# Building a minibinder along a strand of SecB

A phenylalanine sits partway along a β-strand of our target, the protein-export protein SecB from Hypericibacter, in a site that also takes in a helix. The binder was a miniprotein of 82 residues. Every structure and binding outcome here comes from prediction, and none was measured.

Target sequence: MADAPFQPVSDPFAANQPPAGAPITVMGQFLKDLSFESPNMPALMEQAGRVPQGLIKVDVKARKLPQAEQQYEVMLSLRAEARHQDQVAYIAELQYGGLFQVGQIGTRMIEPLLLIEAPRLLFPFAREIIANIIQQAGFRAMLIHPIDFAMHYREQKSQGAAPAVV

Starting design: DDEVDRRFVIVFEDEGRRVFVFLSFTYRRDKNGDSEYFRFRIRVAGFPNFFLLKLYLLRLIKDDDDRILFFLLRLLLIRLRR

Co-folded model of the target and the binder:
């Protein structure tokens, strides 16, 4: 990282210009759905000083936007569930979306870009939203490790699931 | 018998399209305080500008006891406070 003093971000070759020939460009991000439910607020979690057992599920879907050349909506869905023994402490669900422009690439590469690379770009924001809602509800923050979206994509294809790109 | 059930619909325009935001909050606590149930949901129909959504949610803060609404608005506004 160069130690240049307070350079403005107005350099046309700096931060806000995508590289020439970039395969995917982020056009926007947005929240579609967020829910949090706690059937038994904090009495289950605070008495023992224990962190509940957490499970996170992920799903990725993409669709081509009508009337837009090579633009897609990618929806990252996260479900975080925490249990203490047999009792649900909380369930948090998030659908976090992004609009992406796909560059001039082979058609066989579009699906991996949308179902691996795009959700990888969205995930840090989605993870922050989920962690914050859990913490704001009075629970200890759930550690959400990076998700291997390439493995998720491969597993989804091997199971013969319905196409994730519509 | 503390029970709160609130629902809000926010409508605004973003880039010439209407955006609908549906908010729901449910809180129940029995009289003995033995259990507390909390649920909220935010659903968005449309492609909202994230900053406009935060501005509209800020306008929903009321001065009486809506800690649940304030909690949700803090969650959505954490990036703005930085």
């Amino acid at each position: 990282m160069a130690d240049a003093p307070f350079q403005p971000v107005s350099d046309p070759f700096a931060a806000n210009q995508p590289p020439a020939g970039a395969p995917i460009t982020v056009m926007g991000q947005f929240l579609k759905d967020l829910s949090f439910e706690s059937p038994n607020m904090p009495a289950l979690m605070e008495q023992a000083g224990r962190v509940p057992q957490g499970l996170i599920k992920v799903d990725v879907k993409a669709r081509k936007l009508p009337q837009a050349e090579q633009q897609y909506e990618v929806m990252l869905s996260l479900r975080a569930e925490a249990r203490h023994q047999d009792q649900v402490a909380y369930i948090a669900e998030l659908q976090y979306g992004g609009l992406f422009q796909v560059g001039q690439i082979g058609t066989r590469m579009i699906e991996p870009l949308l179902l691996i690379e795009a959700p990888r770009l969205l995930f840090p924001f989605a993870r922050e939203i989920i962690a914050n809602i859990i913490q704001q509800a009075g629970f200890r923050a759930m550690l959400i490790h990076p998700i291997d979206f390439a493995m998720h994509y491969r597993e989804q294809k091997s199971q013969g699931a319905a196409p994730a790109v519509v | 018998d503390d029970e709160v059930d609130r629902r809000f619909v926010i409508v605004f325009e973003d880039e010439g399209r209407r955006v609908f935001v549906f908010l729901s909050f449910t809180y129940r606590r029995d009289k003995n305080g033995d259990s507390e149930y909390f649920r909220f949901r935010i659903r968005v129909a449309g492609f909202p500008n994230f900053f406009l959504l935060k501005l509209y949610l800020l306008r929903l803060i009321k001065d009486d006891d809506d800690r649940i609404l304030f909690f949700l608005l803090r969650l959505l506004l954490i990036r703005l406070r930085r």

That phenylalanine is the target's F36. In the starting model, the binder's third strand, from position 36 to 44, paired with the target's strand through backbone hydrogen bonds, and binder F38 and F40 rested against it. The following binder loop reached target F30, while the binder's second helix lay against target N132, I133 and Q136. Each trial was built on, and compared with, the best design so far, which we will call the parent.

## Trial 1: E36M, Y37N, F38G and R74H

With E36M, Y37N, F38G and R74H, predicted binding was sharply reduced, and no reliable pose emerged. In the parent, binder Y37 had hydrogen-bonded to target E37 and leaned on P39, while binder F38 covered target F36. Losing both rings, and putting flexible glycine into a strand, plausibly undermined the pairing, although the four substitutions were not tested separately.

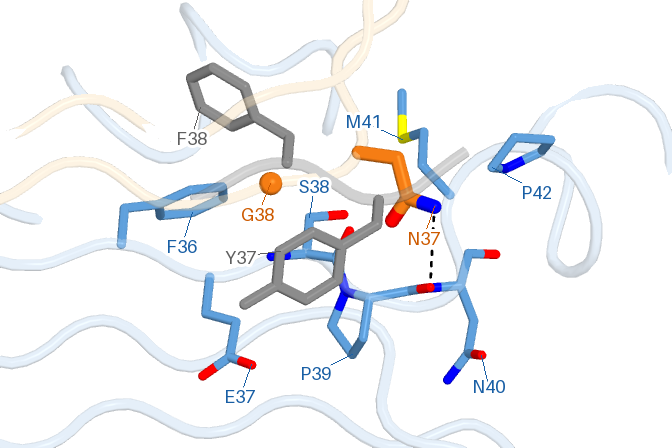
Binder Y37N and F38G near target F36, E37, S38 and P39, with old side chains in gray, new ones in orange and target residues in blue. Dashes in these pictures mark polar contacts in a single prediction; the discussion ignores those that don't recur across predictions.

## Trial 2: F22P

F22P was computed to be unfavorable. Neither residue made steady contact with SecB, yet the pose shifted. Position 22 lies in the binder's second strand, where proline, lacking a backbone NH, may have disturbed the sheet.

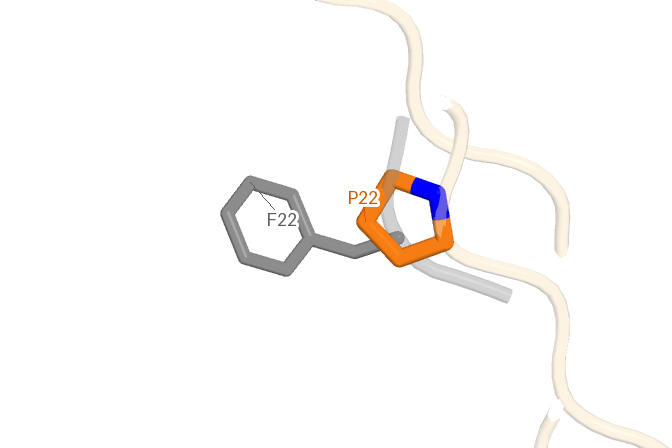
Binder F22P, with no target residue close enough to draw.

## Trial 3: R74E

R74E left predicted binding essentially unchanged, so the parent stayed. The arginine, in the binder's second helix, had only grazed target Q136, and the glutamate made no lasting contact. Charge seemed to matter little here.

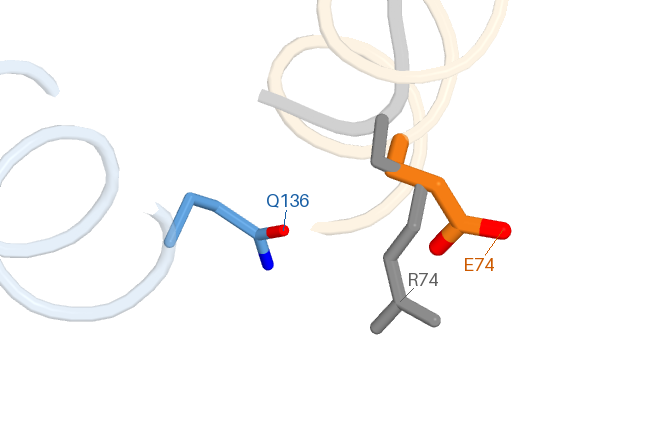
Binder R74E beside target Q136.

## Trial 4: F71S and L75F

Pairing F71S with L75F made no real difference to predicted binding, and neither was kept. Both binder positions gave up their packing on target I133. Binder S71 only brushed target Q136, and F75 settled on target N132. As the pose shifted, binder F50 gained target Q29 and F30, perhaps offsetting the losses.

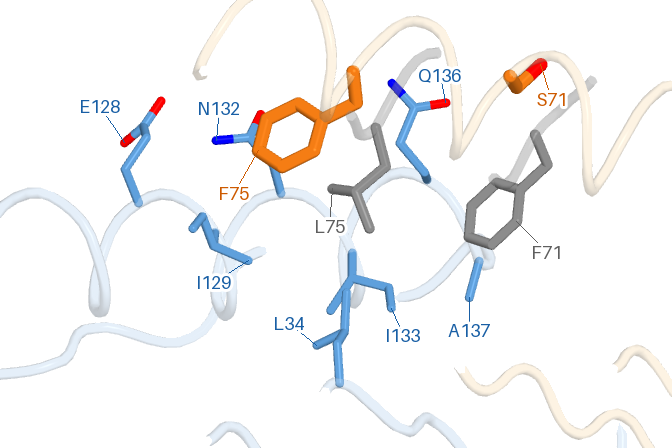
Binder L75F and F71S near target N132, I133 and Q136.

## Trial 5: I42V and L75R

I42V with L75R reduced predicted binding and left the pose uncertain. Binder I42 had packed on target L34, and binder L75 on target I133. Valine offers less nonpolar surface, and arginine brings charge to a greasy patch, so either could have been responsible.

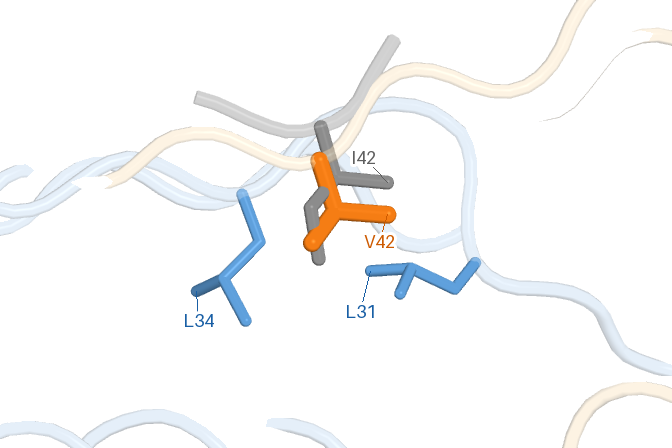
Binder I42V near target L31 and L34.

## Trial 6: P48L

P48L was computed to be favorable and gave us a new parent. In the binder's loop, proline had packed on target F30, whereas leucine only skimmed F30 and L31. These contacts do not explain the gain, though removing proline frees a backbone NH and may have let the loop relax.

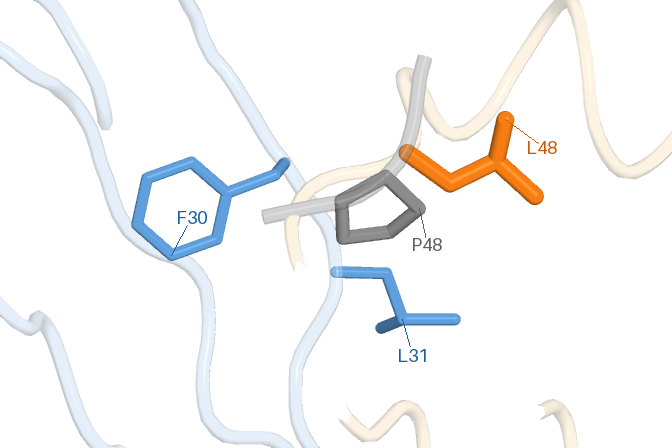
Binder P48L beside target F30 and L31.

## Trial 7: F47Y and F50Y

Predicted binding improved with F47Y and F50Y, and both were carried forward. Binder Y47 kept the packing on target F30 and L99, added K32, and hydrogen-bonded to R63 and E73. Binder Y50, in the first helix, lay on target L31 and I129 as before, and binder L48 gained a backbone hydrogen bond to target L31.

Tyrosine suits a nonpolar patch with a charged rim, so position 47 is the likelier source of the gain, but the pair was tested only together.

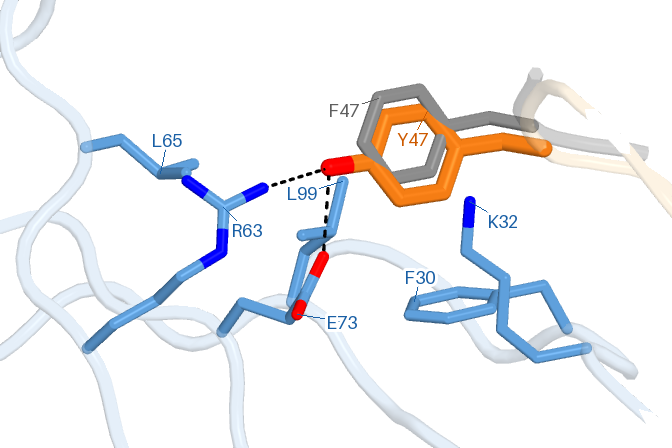
Binder F47Y among target F30, K32, R63, E73 and L99.

## Trial 8: E36Y, N49S, R74Y and L77G

The combination of E36Y, N49S, R74Y and L77G improved predicted binding and became the parent. Binder position 36 kept its contacts with target M41 and P42, and position 49 still just brushed target Q29 and F30.

More happened at the target's helix. Binder Y74 gained a hydrogen bond involving backbone with target Q136, and G77 came within reach of target N132 and Q136. Binder L75 packed on target A137, and L76 hydrogen-bonded to target N132. A better fit there may have outweighed binder V44's lost packing on target L31 and K32.

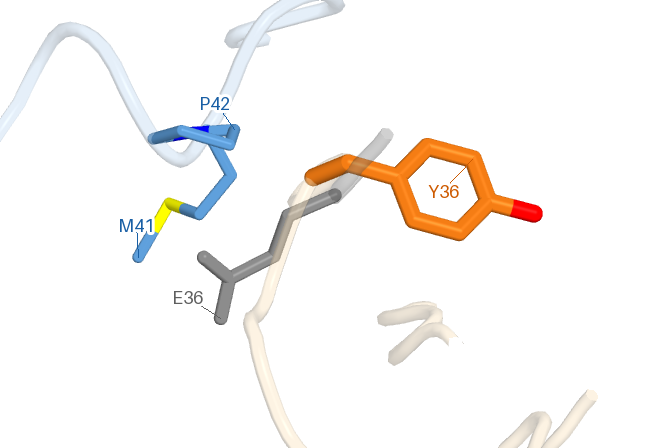
Binder E36Y beside target M41 and P42.

## Trial 9: Y36W, R39Y, F40Y and R43L

Y36W, R39Y, F40Y and R43L were computed to be strongly unfavorable, with no dependable pose. All lay in the binder's pairing strand. Binder F40 had nestled among target L34, F36 and I133, where a hydroxyl might be costly to bury. Removing the arginines near target E37 and D33 could also have hurt.

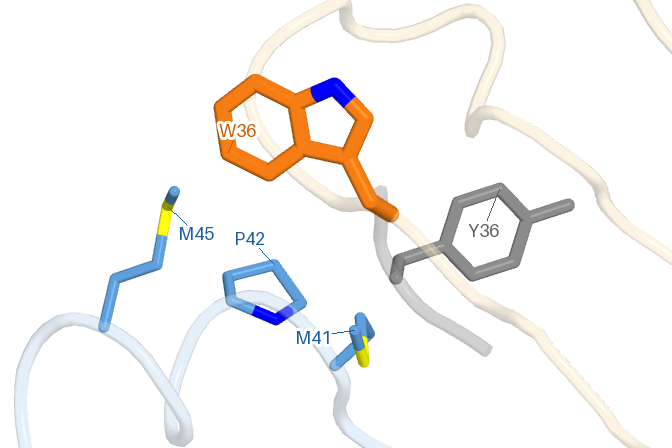
Binder Y36W, laid onto the parent's pose, near target M41, P42 and M45.

## Trial 10: L48V, D64S, Y74R and L76Y

Predicted binding fell with L48V, D64S, Y74R and L76Y. Binder position 48 lost its backbone bond to target L31, position 76 lost target N132, and L75 left target A137. Binder R74 still hydrogen-bonded to target Q136, and position 64 stayed out of contact. Both the loop and the helix had loosened, so the cause was unclear.

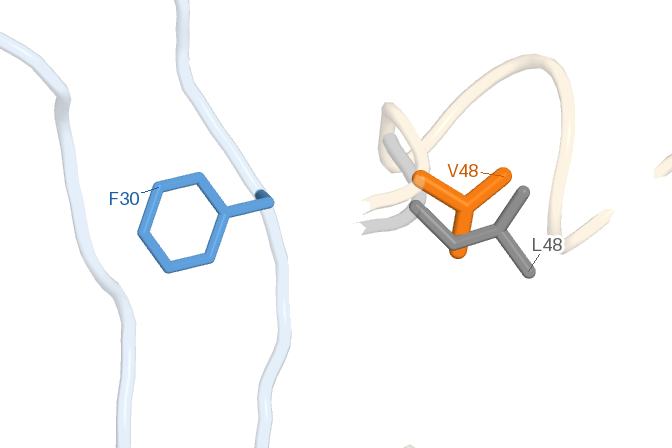
Binder L48V beside target F30.

## Trial 11: F12I, D14Y, F20I and I61A

Together, F12I, D14Y, F20I and I61A were computed to be favorable, and all passed into the parent. These positions, in the binder's first two strands and first helix, had no steady contact with SecB before or after. Elsewhere, binder L75 gained a hydrogen bond to target N132 and L76 packed on target I133, while binder Y36 let go of target P42. Repacking within the binder may have seated its second helix better.

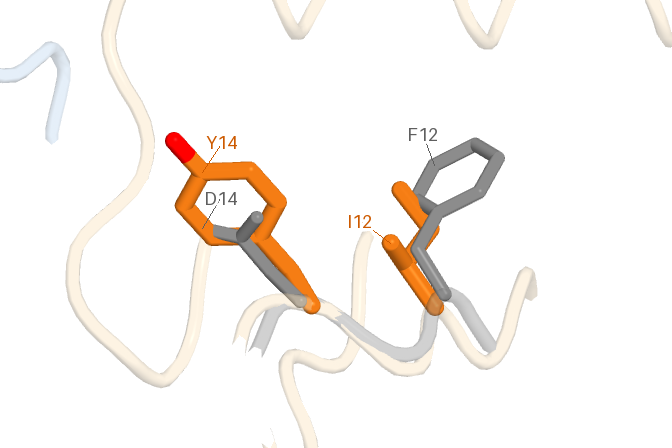
Binder F12I and D14Y, with no target residue near enough to show.

## Trial 12: Y36Q, R41F, L48G and Y50L

Y36Q, R41F, L48G and Y50L greatly reduced predicted binding. Binder Q36 and G48 kept their backbone bonds, but binder F41 could not reproduce arginine's salt bridge to target D33. Binder L50 lost target L31, and L76 lost target I133. New packing on target P42 and L34 apparently did not compensate.

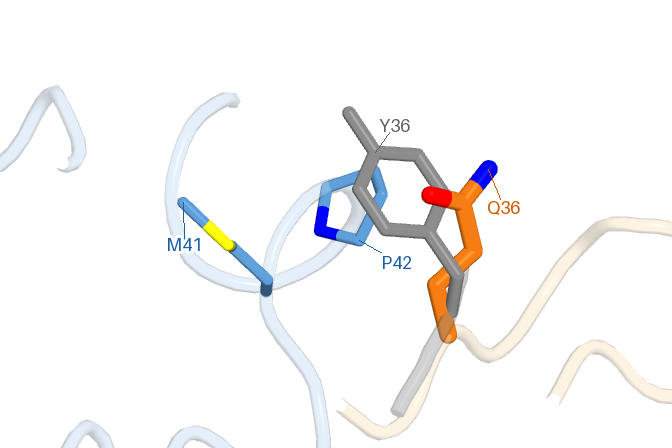
Binder Y36Q near target M41 and P42.

## Trial 13: R39Y, I42M, L48I and Y50M

The set R39Y, I42M, L48I and Y50M proved unfavorable in the prediction. Binder Y39 and M50 kept their predecessors' partners, and M42 added packing on target L31. However, binder I48 lost the backbone bond to target L31, F40 slipped off target F36, and L76 left target I133. These losses may explain the decline.

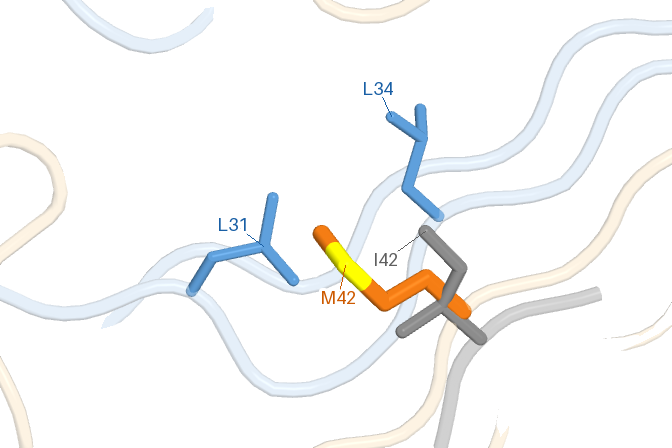
Binder I42M near target L31 and L34.

## Trial 14: L48V

With L48V alone, predicted binding was about the same, and leucine was retained. Valine kept the backbone bond to target L31, and binder V44 regained packing on target K32. This suggests that the other substitutions drove the decline in trial 10, although the parent had changed since then.

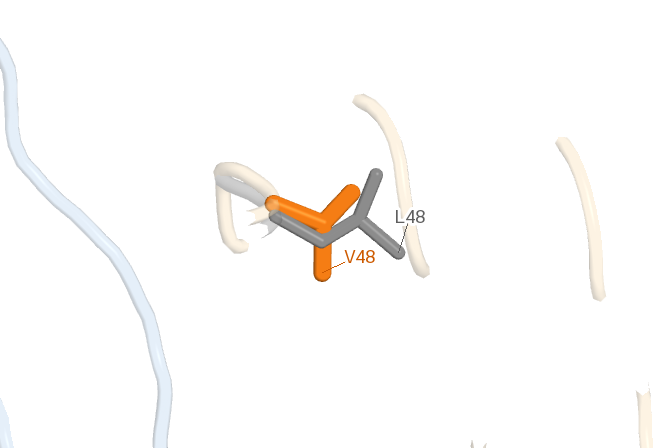
Binder L48V, shown with no target residue close enough to include.

## Trial 15: F40M, I42Q, Y47N and L53F

Predicted binding dropped steeply with F40M, I42Q, Y47N and L53F. Binder N47 still touched target F30 but lost L99, R63 and E73, presumably being too short. Binder M40 lost target L34, Q42 kept its backbone bond, and F53 lost a faint contact with target L31. Binder L48 and Y74 also released target L31 and Q136, so the damage was widespread.

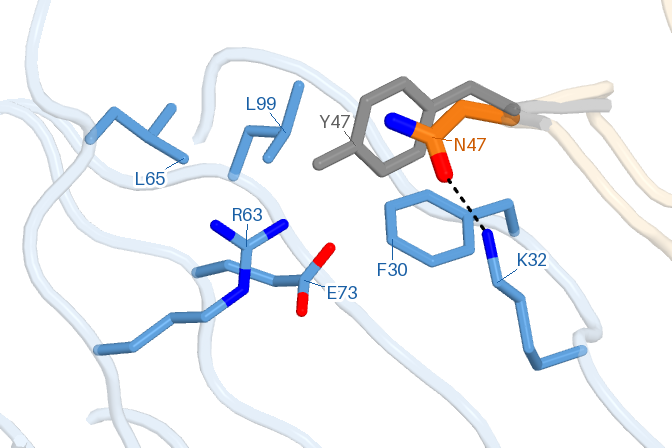
Binder Y47N near target F30, R63, E73 and L99.

## What SecB asks of a binder

The best design came from trial 11 and carried the substitutions of trials 6, 7, 8 and 11. Its predicted binding was far better than at the start, and its interface was modelled with confidence.

Final design: DDEVDRRFVIVIEYEGRRVIVFLSFTYRRDKNGDSYYFRFRIRVAGYLSYFLLKLYLLRLAKDDDDRILFFLLYLLGIRLRR

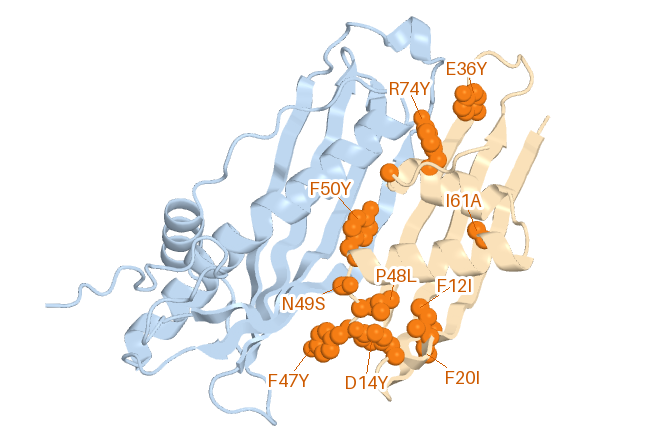
The final complex, with SecB in pale blue, the binder in pale orange and side chains that differ from the start as orange spheres.

The predictions favored a binder strand paired backbone to backbone with the target from K32 to M41. Along it, they favored binder Y37 against target E37 and P39, phenylalanines at binder 38 and 40 over target F36, and binder R41 opposite target D33. In the loop, they favored tyrosine at 47, reaching target R63 and E73, and leucine or valine at 48 rather than proline. Binder Y50 covered target L31 and I129, while Y74, L75 and L76 met the target's helix from N132 to A137.

Most of these preferences were inferred from grouped substitutions. With that caution, the predictions argued against putting proline or glycine in the binder's strands, trading its interface rings for small polar side chains, and giving up the salt bridge to target D33.